Target, a GTP binding protein from Yushanvirus (possibly one domain of it): MQEEFRIIIAGSRGFNVEQDFQFMCGWLDHLLRNKVAQGCRIIIICGKARGGDAAGETYAKLRGYDIEYYEPQWNIVTPDGKRVTNRRAGMERNEDMGRVANAAAVIWDGTSRGSEHMMRFMQREKKPVRVWRYLEGTLHSL

Starting design, a 67-residue minibinder: VSEEEKFKNEFNRRLFESVLDELAGPNEGMSPKEAGDLRRELIRESGGDPEKRVELLEKRHPHVFRF

Predicted complex (target, then binder):
Amino acid sequence: MQEEFRIIIAGSRGFNVEQDFQFMCGWLDHLLRNKVAQGCRIIIICGKARGGDAAGETYAKLRGYDIEYYEPQWNIVTPDGKRVTNRRAGMERNEDMGRVANAAAVIWDGTSRGSEHMMRFMQREKKPVRVWRYLEGTLHSL
Amino acid sequence: VSEEEKFKNEFNRRLFESVLDELAGPNEGMSPKEAGDLRRELIRESGGDPEKRVELLEKRHPHVFRF
């Protein structure tokens, strides 16, 4: 049985510049190089939120890695039978992802609460998390 | 300088700064003073070469560069 390595790739919006996407890919290749060299099956844990995690999904497809999807459950039935909008759906999805993943790679703009939540969850689970503070214009270039 | 070399240099500069930010962040806990000292030391030792400074940082803290 091939060993498996499940990694969350979570990112902030704004990867509309090809160079930034290529930087992300280079960084992720660096992070994964030992697991790839060991012959692990790489599995990208993808949130599949509208506009959110598309860069990680694209990376997985470009490298030929497997993908497992976790979608938020925005509409739920409470224990008393009411149908409500679940305002915690994104956080609950992140926690489900964090429970199955071995590690997380997060591209963070410094403000995204969803990315911050993922990082803190992995820290509490004592699982590796690596963070790229990406530059939108000049945030970290100074 | 070729466009390919410009891209590689910018990638290495950003990677170096991103890893230093992470080392000084809550997951790694390096103090701001330690991170600043390390930055200055490695920029000096690399002679301004972004690829070399990344290599030196990875030698010191390999766990931040790969799982």

The site spanned a target helix carrying F23, W27 and H30 and a strand running from R130 through W132 to R133. The binder laid its first helix across both, while its C-terminal tail reached toward target L31 and R33. All structures here were modelled, so every effect on binding is a prediction rather than a measurement. Each mutant was compared with the template, meaning the best design up to that point.

## F11W

The F11W mutant was expected to be a weaker binder than the template. In the first helix, binder F11 had rested against target F23, G26, W27, H30 and W132. Tryptophan lost the contacts with W27 and W132, suggesting that its larger double ring fitted this aromatic patch less well.

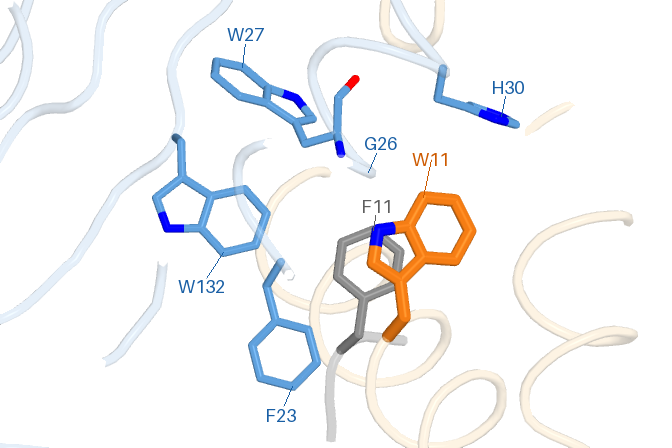
F11W beside target F23, G26, W27, H30 and W132, with the old side chain gray, the new one orange and target residues blue. In every panel, a dashed line is a polar contact in that particular model; the discussion ignores those that don't recur across predictions.

## F11Y

With F11Y, the design was expected to bind about as well as before. Tyrosine kept target F23, G26, W27 and W132, gave up H30, and hydrogen bonded to the W27 backbone. A single ring seemed to suit the patch, with no net gain from the hydroxyl, so F11 stayed.

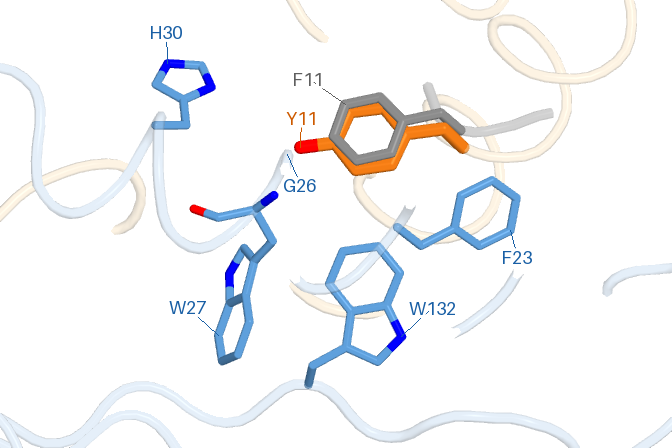
F11Y with target F23, G26, W27, H30 and W132.

## F65Q

Swapping in glutamine, F65Q, gave what was expected to be a much weaker binder. This tail position traded a backbone hydrogen bond with target L31 for a hydrogen bond to target H30, and binder E58 lost its salt bridge to target R33. The L31 bond had also vanished harmlessly in F11Y, so the ring may have mattered more, perhaps by holding the tail in shape.

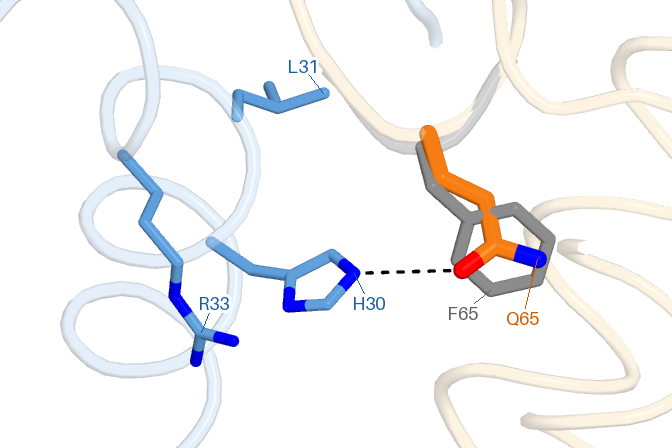
F65Q near target H30, L31 and R33.

## E28Y

E28Y left the predicted binding essentially unchanged. Binder E28, in a loop, had formed a salt bridge with target R130, which tyrosine only grazed. That bridge appeared dispensable, possibly because binder E22 also paired with R130. The swap was not kept.

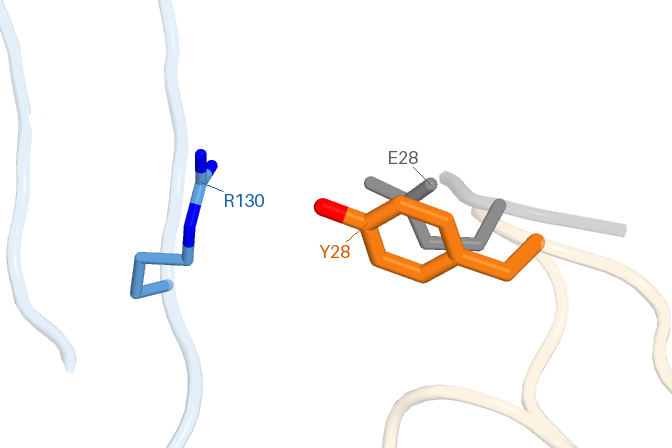
E28Y next to target R130.

## V64K

The V64K mutant was expected to be neither stronger nor weaker. Valine in the tail had made only marginal contact with target L31 and R130. Lysine lay against R130 but brought a like charge close to it, and the two effects may have cancelled. The template stayed as it was.

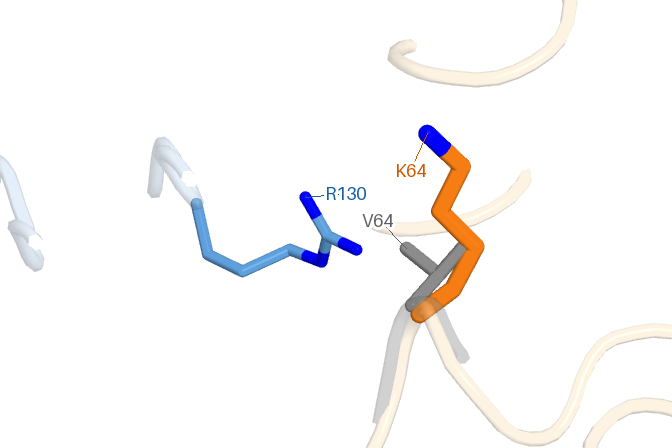
V64K next to target R130.

## V64L and R66E

Together, V64L and R66E were expected to make a stronger binder, and this became the template. Leucine, like valine, only brushed target L31 and R130. Binder R66 had placed a positive charge near target R33, whereas glutamate formed a salt bridge with R33 and a hydrogen bond to target N34. Elsewhere, binder S18 gained a hydrogen bond to the target R133 backbone, and binder E58 engaged target H30. Turning repulsion into attraction is a plausible explanation, but neither swap was tested alone.

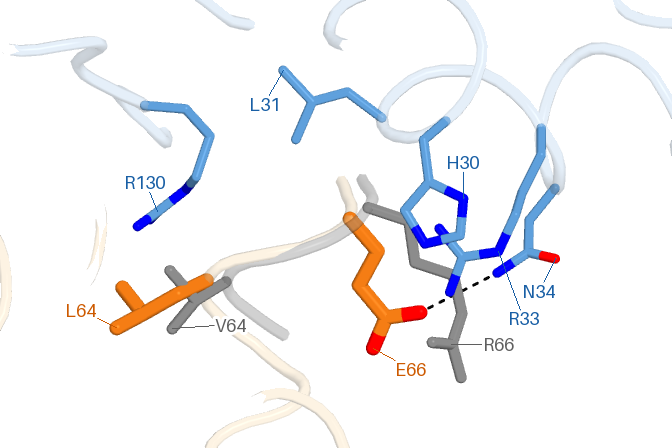
V64L and R66E with target H30, L31, R33, N34 and R130.

## S18D

S18D was expected to be a far weaker binder, and no reliable bound arrangement emerged. From the first helix, serine had nestled against target W132 and hydrogen bonded to the backbone of target V131 and R133. Aspartate is larger, charged and normally unable to donate a hydrogen bond, which probably made it a poor match for the strand edge.

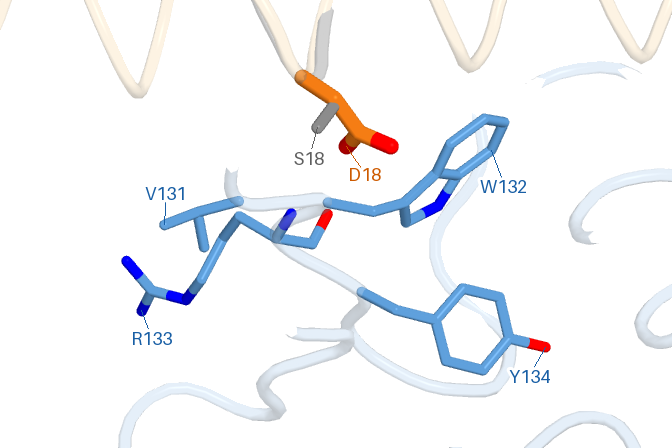
S18D laid onto the earlier design's pose, with target V131, W132, R133 and Y134.

## D21M

A stronger binder was expected from D21M, which joined the template. Aspartate in the first helix had contacted only target R133. Methionine kept that contact and extended to target G137 and L139. Its long, flexible, nonpolar side chain presumably covered surface that aspartate could not reach.

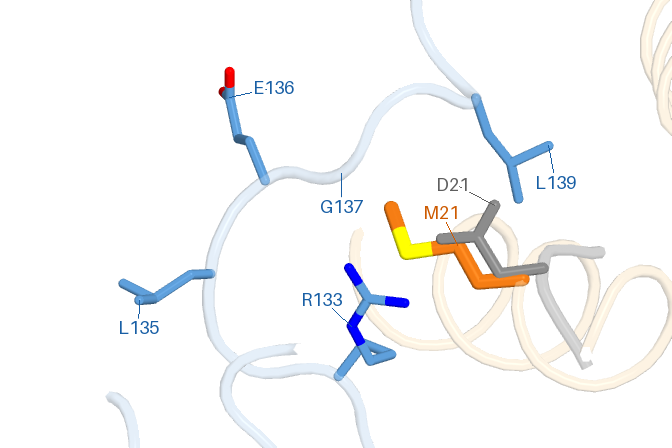
D21M with target R133, L135, E136, G137 and L139.

## F65W

F65W was expected to be a much weaker binder. In the current template, binder F65 leaned on target H30 while its backbone hydrogen bonded to target R33. The tryptophan mutant had no dependable pose, so there were no new contacts to interpret. Being aromatic was apparently not enough here.

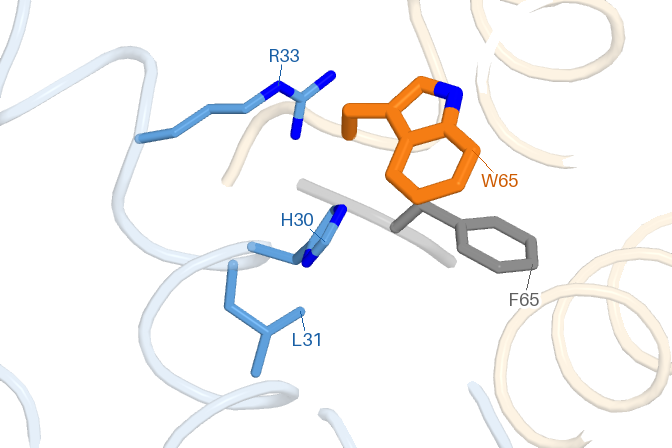
F65W near target H30, L31 and R33.

## F67Y

Little change in binding was expected from F67Y. The binder's terminal ring sat in a largely hydrophobic pocket formed by target F5, I7, L31, A103, P128 and R130. Tyrosine kept those contacts and added target L32 and a hydrogen bond to the target A104 backbone, but lost a backbone bond with L31. The new bond may only have repaid the cost of burying a hydroxyl, and F67 was retained.

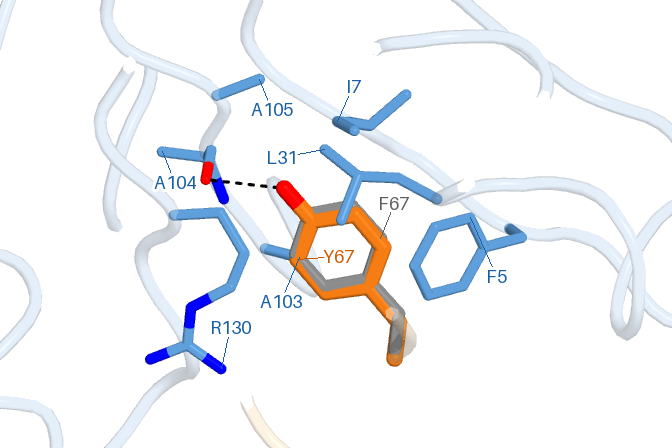
F67Y among target F5, I7, L31, A103, A104, A105 and R130.

## F65Q on the updated template

Tried again, F65Q was once more expected to be a far weaker binder. Glutamine preserved the backbone hydrogen bond to target R33 but no longer lay against target H30, and binder F11 and L15 both lost touch with target W132. With glutamine and tryptophan each faring badly, the position seemed to depend on the particular size and shape of phenylalanine.

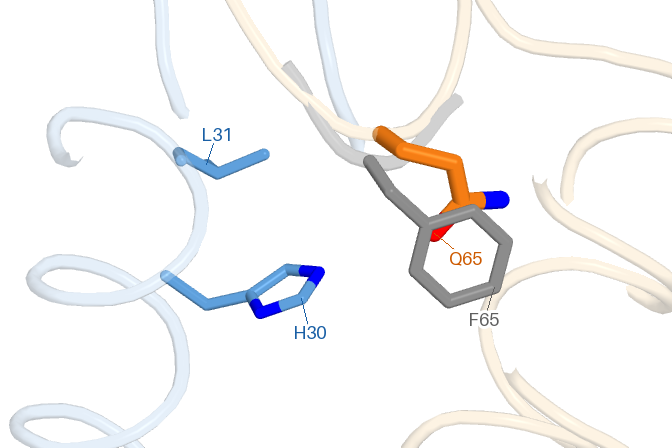
F65Q beside target H30 and L31.

## R39K

The R39K mutant was expected to bind much like the template and was set aside. In the second helix, arginine had skimmed target L139, and lysine skimmed target H140 instead. Such a conservative swap at the rim probably had little to alter.

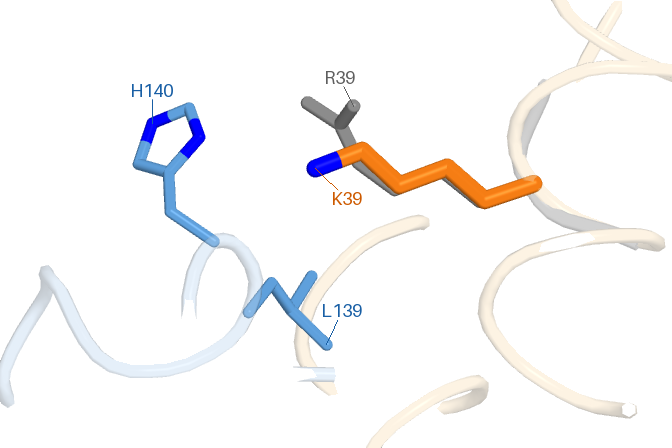
R39K near target L139 and H140.

## R14F and L64Y

Combining R14F with L64Y was expected to give a much weaker binder, with no trustworthy pose. Binder R14, in the first helix, had formed a salt bridge with target D20, lain against target F23 and W132, and hydrogen bonded to the target Y134 backbone. Phenylalanine could supply neither polar interaction. That makes R14F the likelier cause, since binder L64 had little contact to lose, but a bulky tyrosine in the tail could also have interfered.

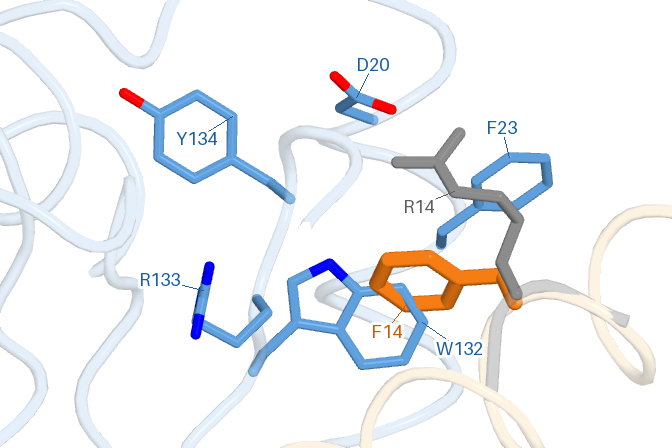
R14F laid onto the earlier design's pose, with target D20, F23, W132, R133 and Y134.

## E10D and L20D

The pair E10D and L20D, both in the first helix, was expected to yield a weaker binder. Position 10 still touched target F23. Binder L20 had rested on target L139, but in a shifted pose the aspartate made a salt bridge with target R133 and a backbone hydrogen bond with target V131. Meanwhile binder R14 left target W132, S18 lost its bond to target V131, and M21 left target R133. The new interactions apparently did not repay those losses, though the effects of the two swaps could not be separated.

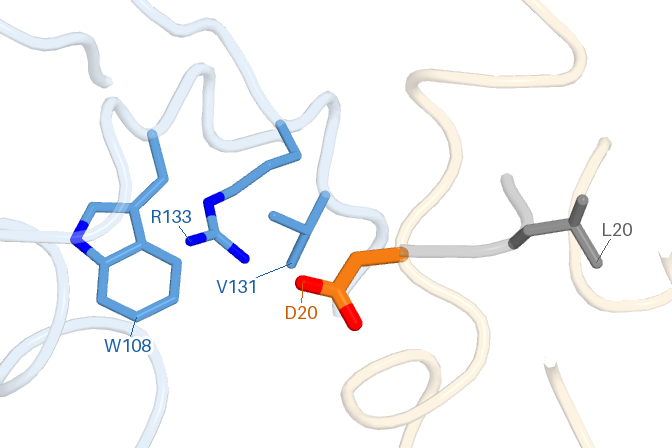
L20D with target W108, V131 and R133, the old binder laid onto the new pose.

## E58F

A weaker binder was expected with E58F. From the third helix, glutamate had hydrogen bonded to target H30 and formed a salt bridge with target R33. Phenylalanine did neither and hardly reached R33, while binder F65 also lost contact with H30. This polar spot seemed better served by a carboxylate.

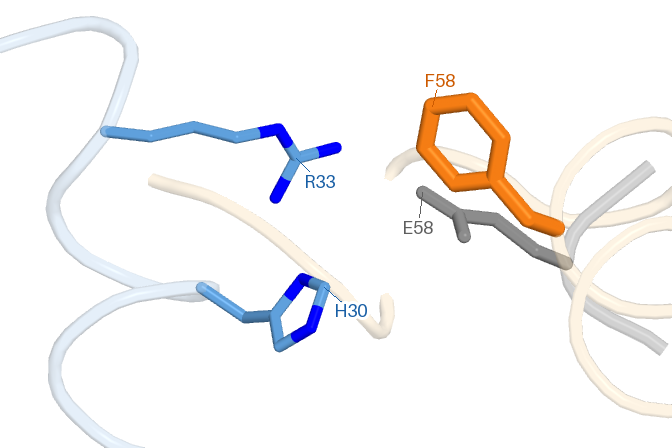
E58F near target H30 and R33.

## P32L

P32L was expected to be a stronger binder and was carried forward. Proline in the second helix had just grazed target L142, and leucine made similarly faint contact with target L139 and L142. Binder P26 gained contact with target W108, while binder F11 left target W132, and S18 and E66 lost their hydrogen bonds to target V131 and N34. These contacts do not clearly explain the gain.

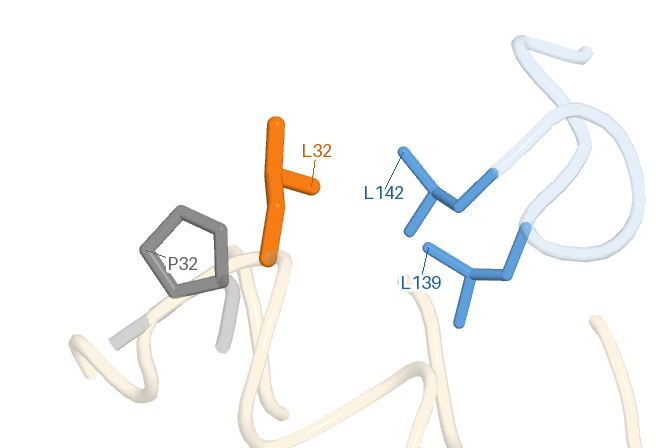
P32L near target L139 and L142.

## The resulting design

The best design overall carried D21M, P32L, V64L and R66E. It had a confidently modelled interface and was expected to be a much stronger binder than the starting design.

Final sequence: VSEEEKFKNEFNRRLFESVLMELAGPNEGMSLKEAGDLRRELIRESGGDPEKRVELLEKRHPHLFEF

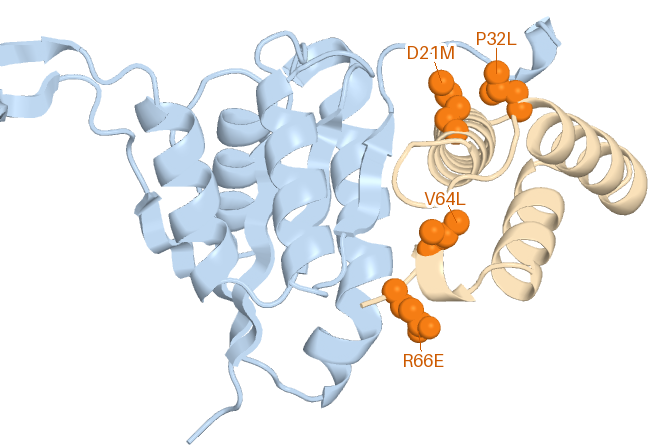
The whole final complex, with the target pale blue, the binder pale orange and side chains that differ from the start as orange spheres.

## What this target wants

Along the binder's first helix, the predictions favored a single aromatic ring at position 11 against target F23 and W27, a small serine at 18 beside the strand backbone, and methionine at 21 reaching past target R133. Binder R14 and E22 paired with target D20 and R130 in the final model, although neither was tested alone.

Near target H30 and R33, the predictions favored glutamate at binder position 58, phenylalanine specifically at 65, and E66 together with L64. The hydrophobic pocket accepted phenylalanine or tyrosine at 67. Leucine was preferred to proline at 32, while positions 28, 39 and 64 tolerated the swaps tried singly.

The swaps to avoid, going by the predictions, were tryptophan at 11 or 65, glutamine at 65, aspartate at 18 and phenylalanine at 58, along with the pairs R14F with L64Y and E10D with L20D.